# Designing a minibinder against ribosomal protein eL31

A tyrosine flanked by isoleucines marked the site, on a strand near the N-terminus of the target, large ribosomal subunit protein eL31 from Euryarchaeota. All structures and binding effects described here came from a predictive model, and none from laboratory measurement.

Target sequence: MVEEENIYIIPLRKTVLKIPKWERSKAAMKEIRRFIARHNHTEEDKVFLSRSINQKIWEKGAERPPSAIRVRTIRSEDGEVDAELVAD

Starting binder sequence: SEIERERLENNIKNYNFMKEVVEMALKGDKGAKARLDKMNPKTESQQHQKEYLRDVLEDYPDDPEFLELVKEAIQEMVDMNKQRLAQLQ

Structure prediction before any mutation:
Amino acid sequence: MVEEENIYIIPLRKTVLKIPKWERSKAAMKEIRRFIARHNHTEEDKVFLSRSINQKIWEKGAERPPSAIRVRTIRSEDGEVDAELVAD
Amino acid sequence: SEIERERLENNIKNYNFMKEVVEMALKGDKGAKARLDKMNPKTESQQHQKEYLRDVLEDYPDDPEFLELVKEAIQEMVDMNKQRLAQLQ
């Protein structure tokens, strides 16, 4: 089976600035899933975000997600995508 | 194998092409998108990366901090493919 690995820098700032402060980390998580689905031509329910991504987005609470996040994706031929955080 | 070597070499070529495009954007060269359109992807994954970079150039053309992050990610992909290529011996 051939799996394709990619690294993405996902911009979050513009998306979260439109959102009330206390909802920003939740909105960031939604944008990450949407972004990965879009750029892997797959459905959002086939995108599996690792615990490390969630921990990074929420580490400073609900109001202060990072402005961008670096992730590694592995896409299967059936359209499933696993994503994990890439540490800087 | 020769097939895997060719795949890795082609990946490196395409990622280096993408890095050049981002460097053009960082210099303010407005031809960056036109240069990207010349990229000739040979795999579905490479086509998806071309589309991603096109979106980056459309949405963040004047954001050097973000463009530098994108360039760094591309360089990591170059390095990963070079490392795998070296291991085929």
């Amino acid at each position: 089976m051939v799996e394709e690995e990619n690294i993405y820098i996902i911009p979050l700032r513009k998306t979260v600035l439109k959102i009330p402060k206390w909802e920003r980390s939740k909105a960031a998580m939604k944008e990450i899933r949407r972004f990965i689905a879009r750029h892997n031509h797959t459905e959002e329910d086939k995108v599996f975000l690792s615990r490390s991504i969630n921990q990074k987005i929420w580490e400073k609470g609900a109001e202060r997600p990072p402005s961008a996040i670096r992730v590694r994706t592995i896409r299967s031929e059936d359209g499933e995508v696993d994503a994990e955080l890439v540490a800087d | 194998s020769e097939i895997e070597r060719e795949r890795l070499e082609n990946n490196i070529k395409n990622y280096n092409f993408m890095k050049e495009v981002v460097e053009m954007a960082l210099k303010g060269d407005k031809g960056a998108k036109a240069r990207l359109d010349k990229m000739n992807p040979k795999t579905e994954s490479q086509q998806h990366q071309k589309e991603y970079l096109r979106d980056v150039l459309e949405d963040y053309p004047d954001d050097p901090e973000f463009l530098e992050l994108v360039k760094e990610a591309i360089q990591e992909m170059v390095d990963m493919n070079k490392q795998r290529l070296a291991q085929l011996q």

The 89-residue binder met the target mainly through its third and fourth helices. Each step tested a mutation against the reference, the best design up to that point.

## 1. Tryptophan in place of Met77

The binder's Met77, in helix 4, lay against the target's Asn6 and Ile7. With tryptophan there, the design was much less likely to bind, by the model. The ring hydrogen-bonded to the backbone of Ile7, and the binder's Ser45 gained a bond to target Glu4, but its Tyr15 lost one to Asn6. The indole was probably too bulky and rigid.

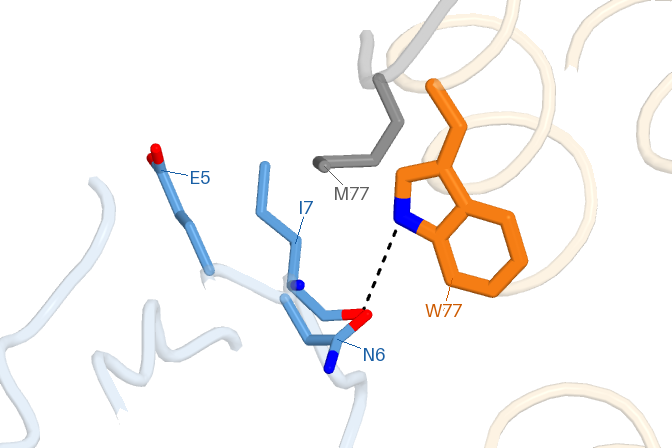
Tryptophan (orange) in place of binder Met77 (gray), with target Glu5, Asn6 and Ile7 (blue). Dashes in these pictures mark polar contacts in a single prediction; a bond that most other predictions lack is treated as absent in the text.

## 2. Phenylalanine in place of Leu69

Leu69, also in binder helix 4, touched the target's Ile9. The model judged the phenylalanine variant far less likely to bind. The ring kept that contact and reached target Ala68, so the contacts alone did not explain the drop.

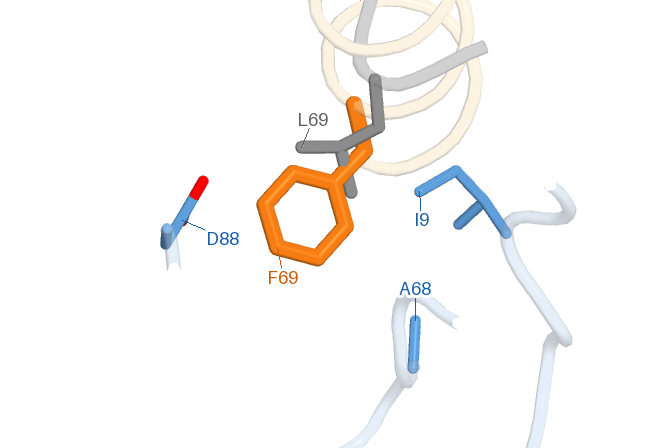
Phenylalanine in place of binder Leu69, with target Ile9, Ala68 and Asp88.

## 3. Isoleucine in place of Met80

Further along helix 4, the binder's Met80 rested on target Glu5. Isoleucine made binding more likely, by the model, and this design became the reference. The new side chain only grazed Glu5 and Ile7. A shorter, less flexible residue may simply have been easier to accommodate.

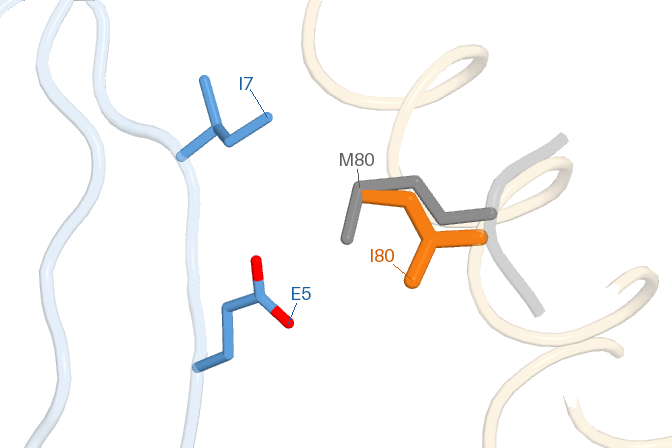
Isoleucine in place of binder Met80, with target Glu5 and Ile7.

## 4. Valine in place of Ala73

The binder's Ala73, in helix 4, sat against target Ile7 and Ile9. Valine left the design much less likely to bind in the prediction. It added contact with target Arg70, and binder Ser45 bonded to Glu4, but binder Glu76 lost its salt bridge to Arg72. Branching here plausibly disturbed the helix's close fit against the strand.

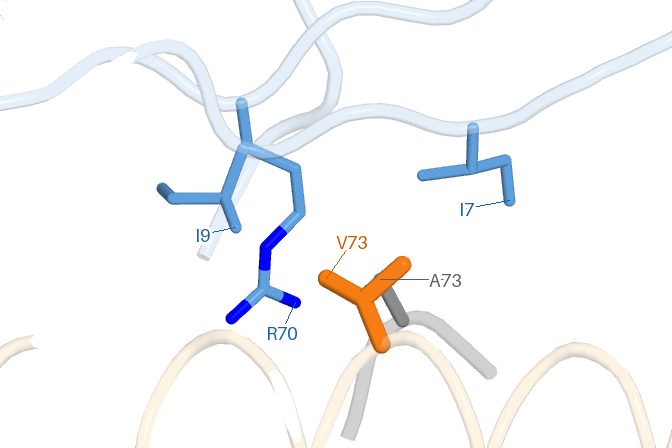
Valine in place of binder Ala73, with target Ile7, Ile9 and Arg70.

## 5. Histidine in place of Met77

Histidine replaced the binder methionine lying on target Asn6 and Ile7. By the model, binding became far less likely. Histidine kept both contacts and hydrogen-bonded to the Ile7 backbone, which suggested, as with tryptophan, that this bond could not offset an awkward ring.

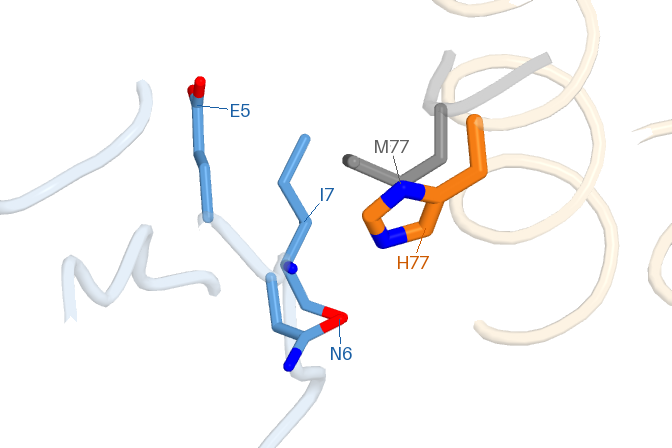
Histidine in place of binder Met77, with target Glu5, Asn6 and Ile7.

## 6. Phenylalanine in place of Tyr52

Tyr52, in binder helix 3, nestled against the target's Tyr8, Phe35 and His39 and hydrogen-bonded to the backbone of Ile9. The modelled likelihood of binding fell sharply with phenylalanine. The ring contacts survived but the bond did not, pointing to the hydroxyl as an anchor on the strand.

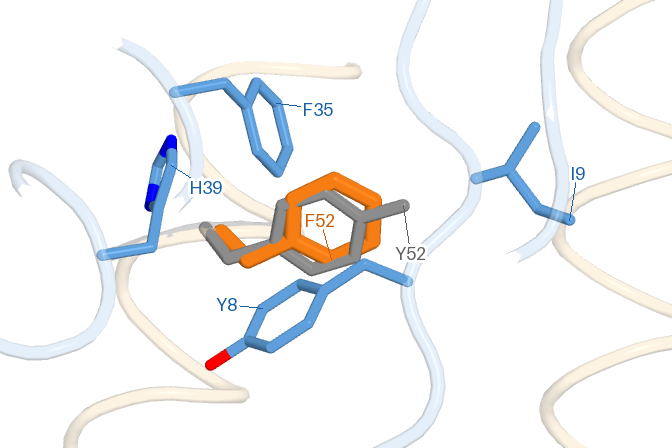
Phenylalanine in place of binder Tyr52, with target Tyr8, Ile9, Phe35 and His39.

## 7. Lysine in place of Glu51

The binder's Glu51, in helix 3, hydrogen-bonded to target His41. The lysine variant was much less likely to bind, according to the model. Lysine found no lasting partner. Losing the bond was the probable cause, perhaps worsened by a positive charge near target Arg38.

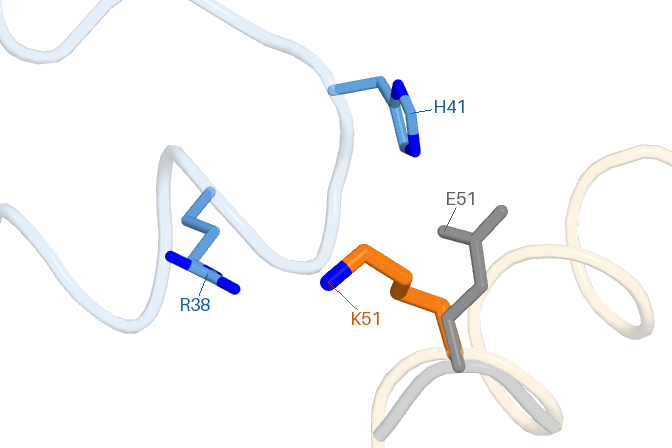
Lysine in place of binder Glu51, with target Arg38 and His41.

## 8. Phenylalanine in place of Leu69, with Ile80 present

Binder Leu69 still touched target Ile9 when this mutation was repeated on the newer reference. Again the model made binding far less likely. Phenylalanine contacted only Ile9 this time, and its flat ring may have fitted less well than leucine.

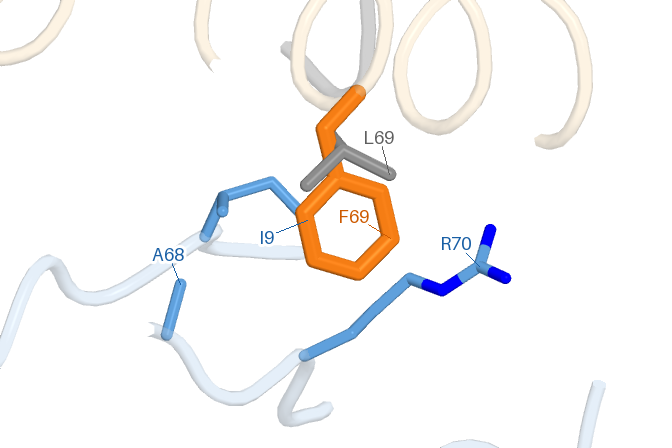
Phenylalanine in place of binder Leu69, with target Ile9, Ala68 and Arg70.

## 9. Methionine in place of His48

In the reference, His48 of binder helix 3 leaned on target His41. Methionine gave a design more likely to bind, by the model, and was carried forward alongside Ile80. It reached target Asn40 and Arg75 as well as His41, probably because a flexible chain could follow the surface better than a ring.

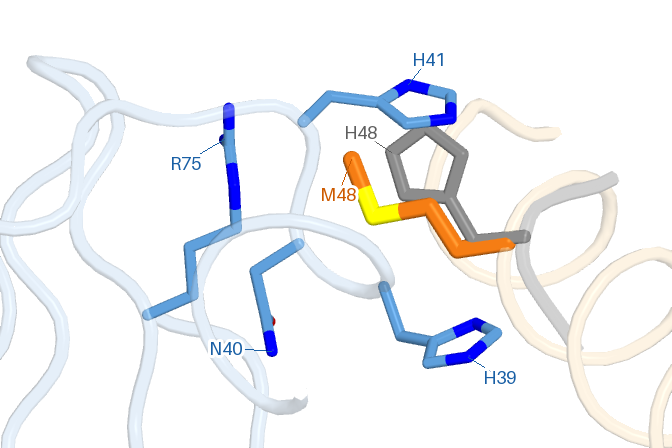
Methionine in place of binder His48, with target His39, Asn40, His41 and Arg75.

## 10. Leucine in place of Glu51

Leucine replaced the binder glutamate bonded to target His41. Binding was predicted to be much less likely. Leucine touched target Arg38 and His39, and binder Glu44 picked up His41 and Arg75, while binder Gln49 and Asp55 lost contact with Asn6 and His39, respectively. As with lysine, the missing bond from position 51 seemed costly.

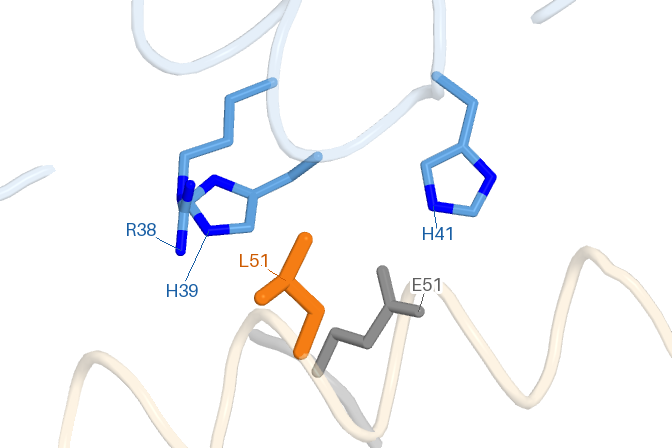
Leucine in place of binder Glu51, with target Arg38, His39 and His41.

## 11. Phenylalanine in place of Tyr52, with Met48 present

Binder Tyr52 retained its aromatic neighbours and its bond to the target's Ile9 backbone. Removing its hydroxyl once more left the design far less likely to bind, by the model. The ring contacts persisted, but the bond vanished and binder Ala73 lost touch with Ile7, reinforcing the earlier inference.

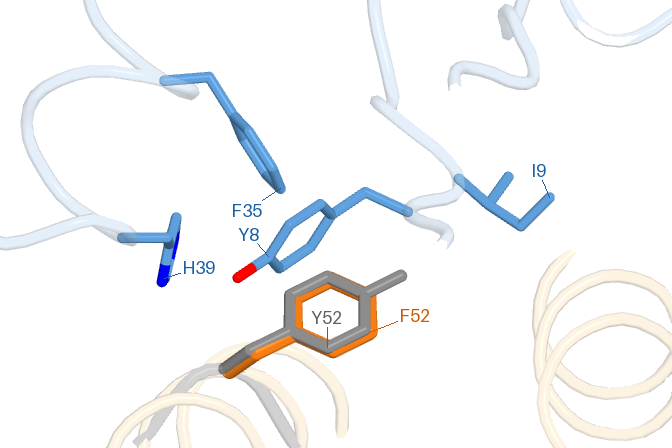
Phenylalanine in place of binder Tyr52, with target Tyr8, Ile9, Phe35 and His39.

## 12. Asparagine in place of Met77

Binder Met77 now spanned target Glu5, Asn6 and Ile7. With asparagine, the model found binding about as likely as before, and methionine stayed. Asparagine touched Ile7 and bonded to its backbone, amid mixed gains and losses elsewhere. Since both rings had made that bond too, smaller size and greater flexibility probably explained the tolerance.

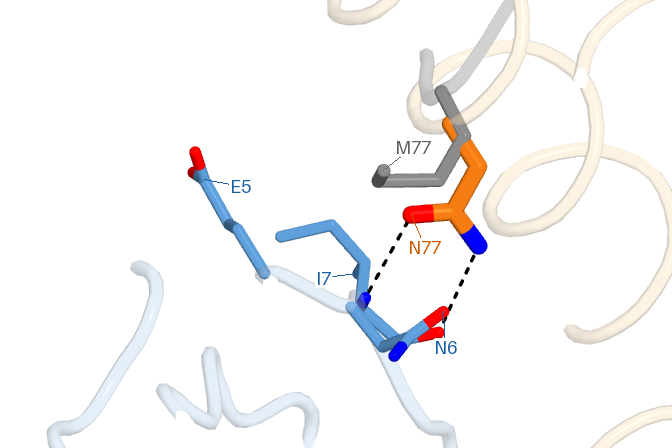
Asparagine in place of binder Met77, with target Glu5, Asn6 and Ile7.

## 13. Methionine in place of Gln49

Gln49, in binder helix 3, touched and hydrogen-bonded to target Asn6 and Tyr8. The methionine variant was more likely to bind, by the model, and became the reference. It kept both contacts without the bonds, suggesting that nonpolar cover suited this patch. Binder Glu44 also gained a salt bridge to Arg75, though it approached the like-charged Glu4. Binder Met48 left His41 and Arg75, and Asp55 lost contact with His39.

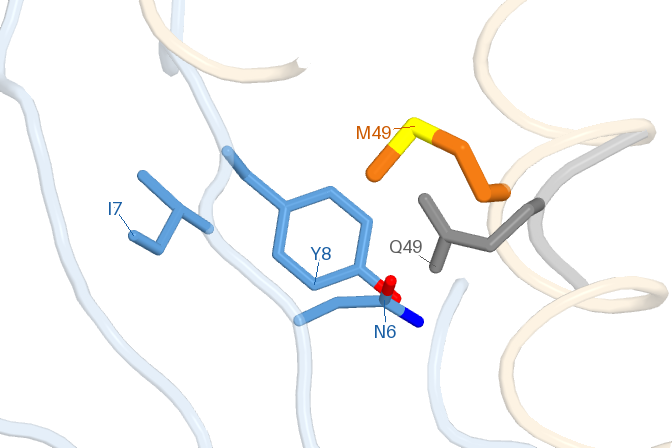
Methionine in place of binder Gln49, with target Asn6, Ile7 and Tyr8.

## 14. Tyrosine in place of Arg7

Arg7, in binder helix 1, formed a salt bridge with target Glu4. Tyrosine left the predicted chance of binding essentially unchanged and was not adopted. It made no persistent contact, so the bridge apparently contributed little.

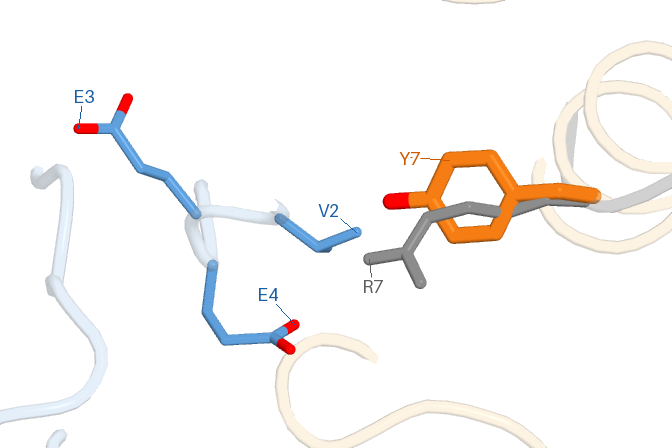
Tyrosine in place of binder Arg7, with target Val2, Glu3 and Glu4.

## 15. Arginine in place of Tyr52

Arginine replaced the binder tyrosine that linked the target's Ile9 backbone to Tyr8, Phe35 and His39. The model rated binding far less likely and could not place the binder reliably. No new contacts could be trusted, but a flexible, charged chain presumably could not stand in for the ring and its hydroxyl.

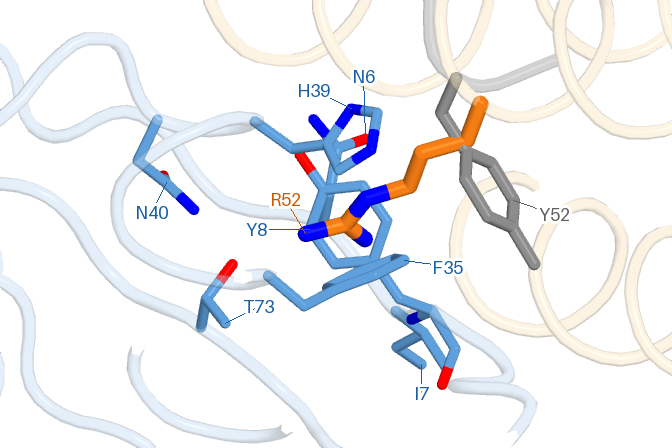
Arginine in place of binder Tyr52, overlaid on the earlier design's pose, with target Tyr8, Phe35, His39 and nearby residues.

## 16. Isoleucine in place of Glu76

The binder's Glu76, in helix 4, touched target Ile7 and formed salt bridges with Arg70 and Arg72. Isoleucine was about equally likely to bind, by the model, so glutamate remained. The new residue lay against Ile7 and Arg70, and this nonpolar contact may have offset the lost bridges.

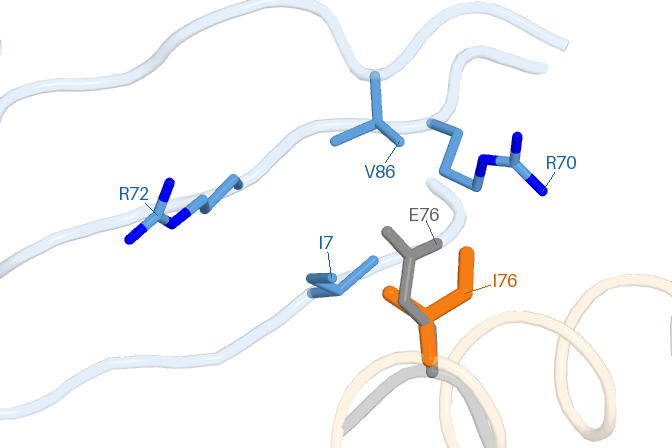
Isoleucine in place of binder Glu76, with target Ile7, Arg70, Arg72 and Val86.

## The resulting design

The best design came from step 13 and carried Met48, Met49 and Ile80. By the model, it was far more likely to bind than the starting design, and its interface was predicted with confidence.

Final binder sequence: SEIERERLENNIKNYNFMKEVVEMALKGDKGAKARLDKMNPKTESQQMMKEYLRDVLEDYPDDPEFLELVKEAIQEMVDINKQRLAQLQ

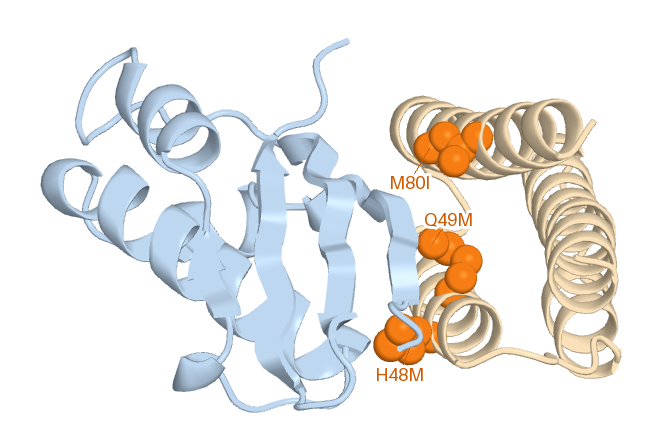
The final complex, with the target pale blue, the binder pale orange and side chains differing from the start as orange spheres.

## What the predictions favored

The predictions favored a close fit along the target strand from Asn6 to Ile9. Binder Tyr52 appeared central, with its ring against Tyr8, Phe35 and His39 and its hydroxyl on the Ile9 backbone. Glu51, bonded to target His41, was also sensitive to replacement. Helix 4 covered Ile7 and Ile9 best with Leu69, a small Ala73, and methionine or asparagine at 77. Binder Tyr60, Phe66 and Val70 extended this cover toward Pro11, but went untested.

Methionine was preferred at binder positions 48 and 49, and isoleucine at 80, while the salt bridges from Arg7 and Glu76 each seemed replaceable. The model argued against rings at 69 or 77, added bulk at 73, lysine or leucine at 51, and giving up the tyrosine at 52.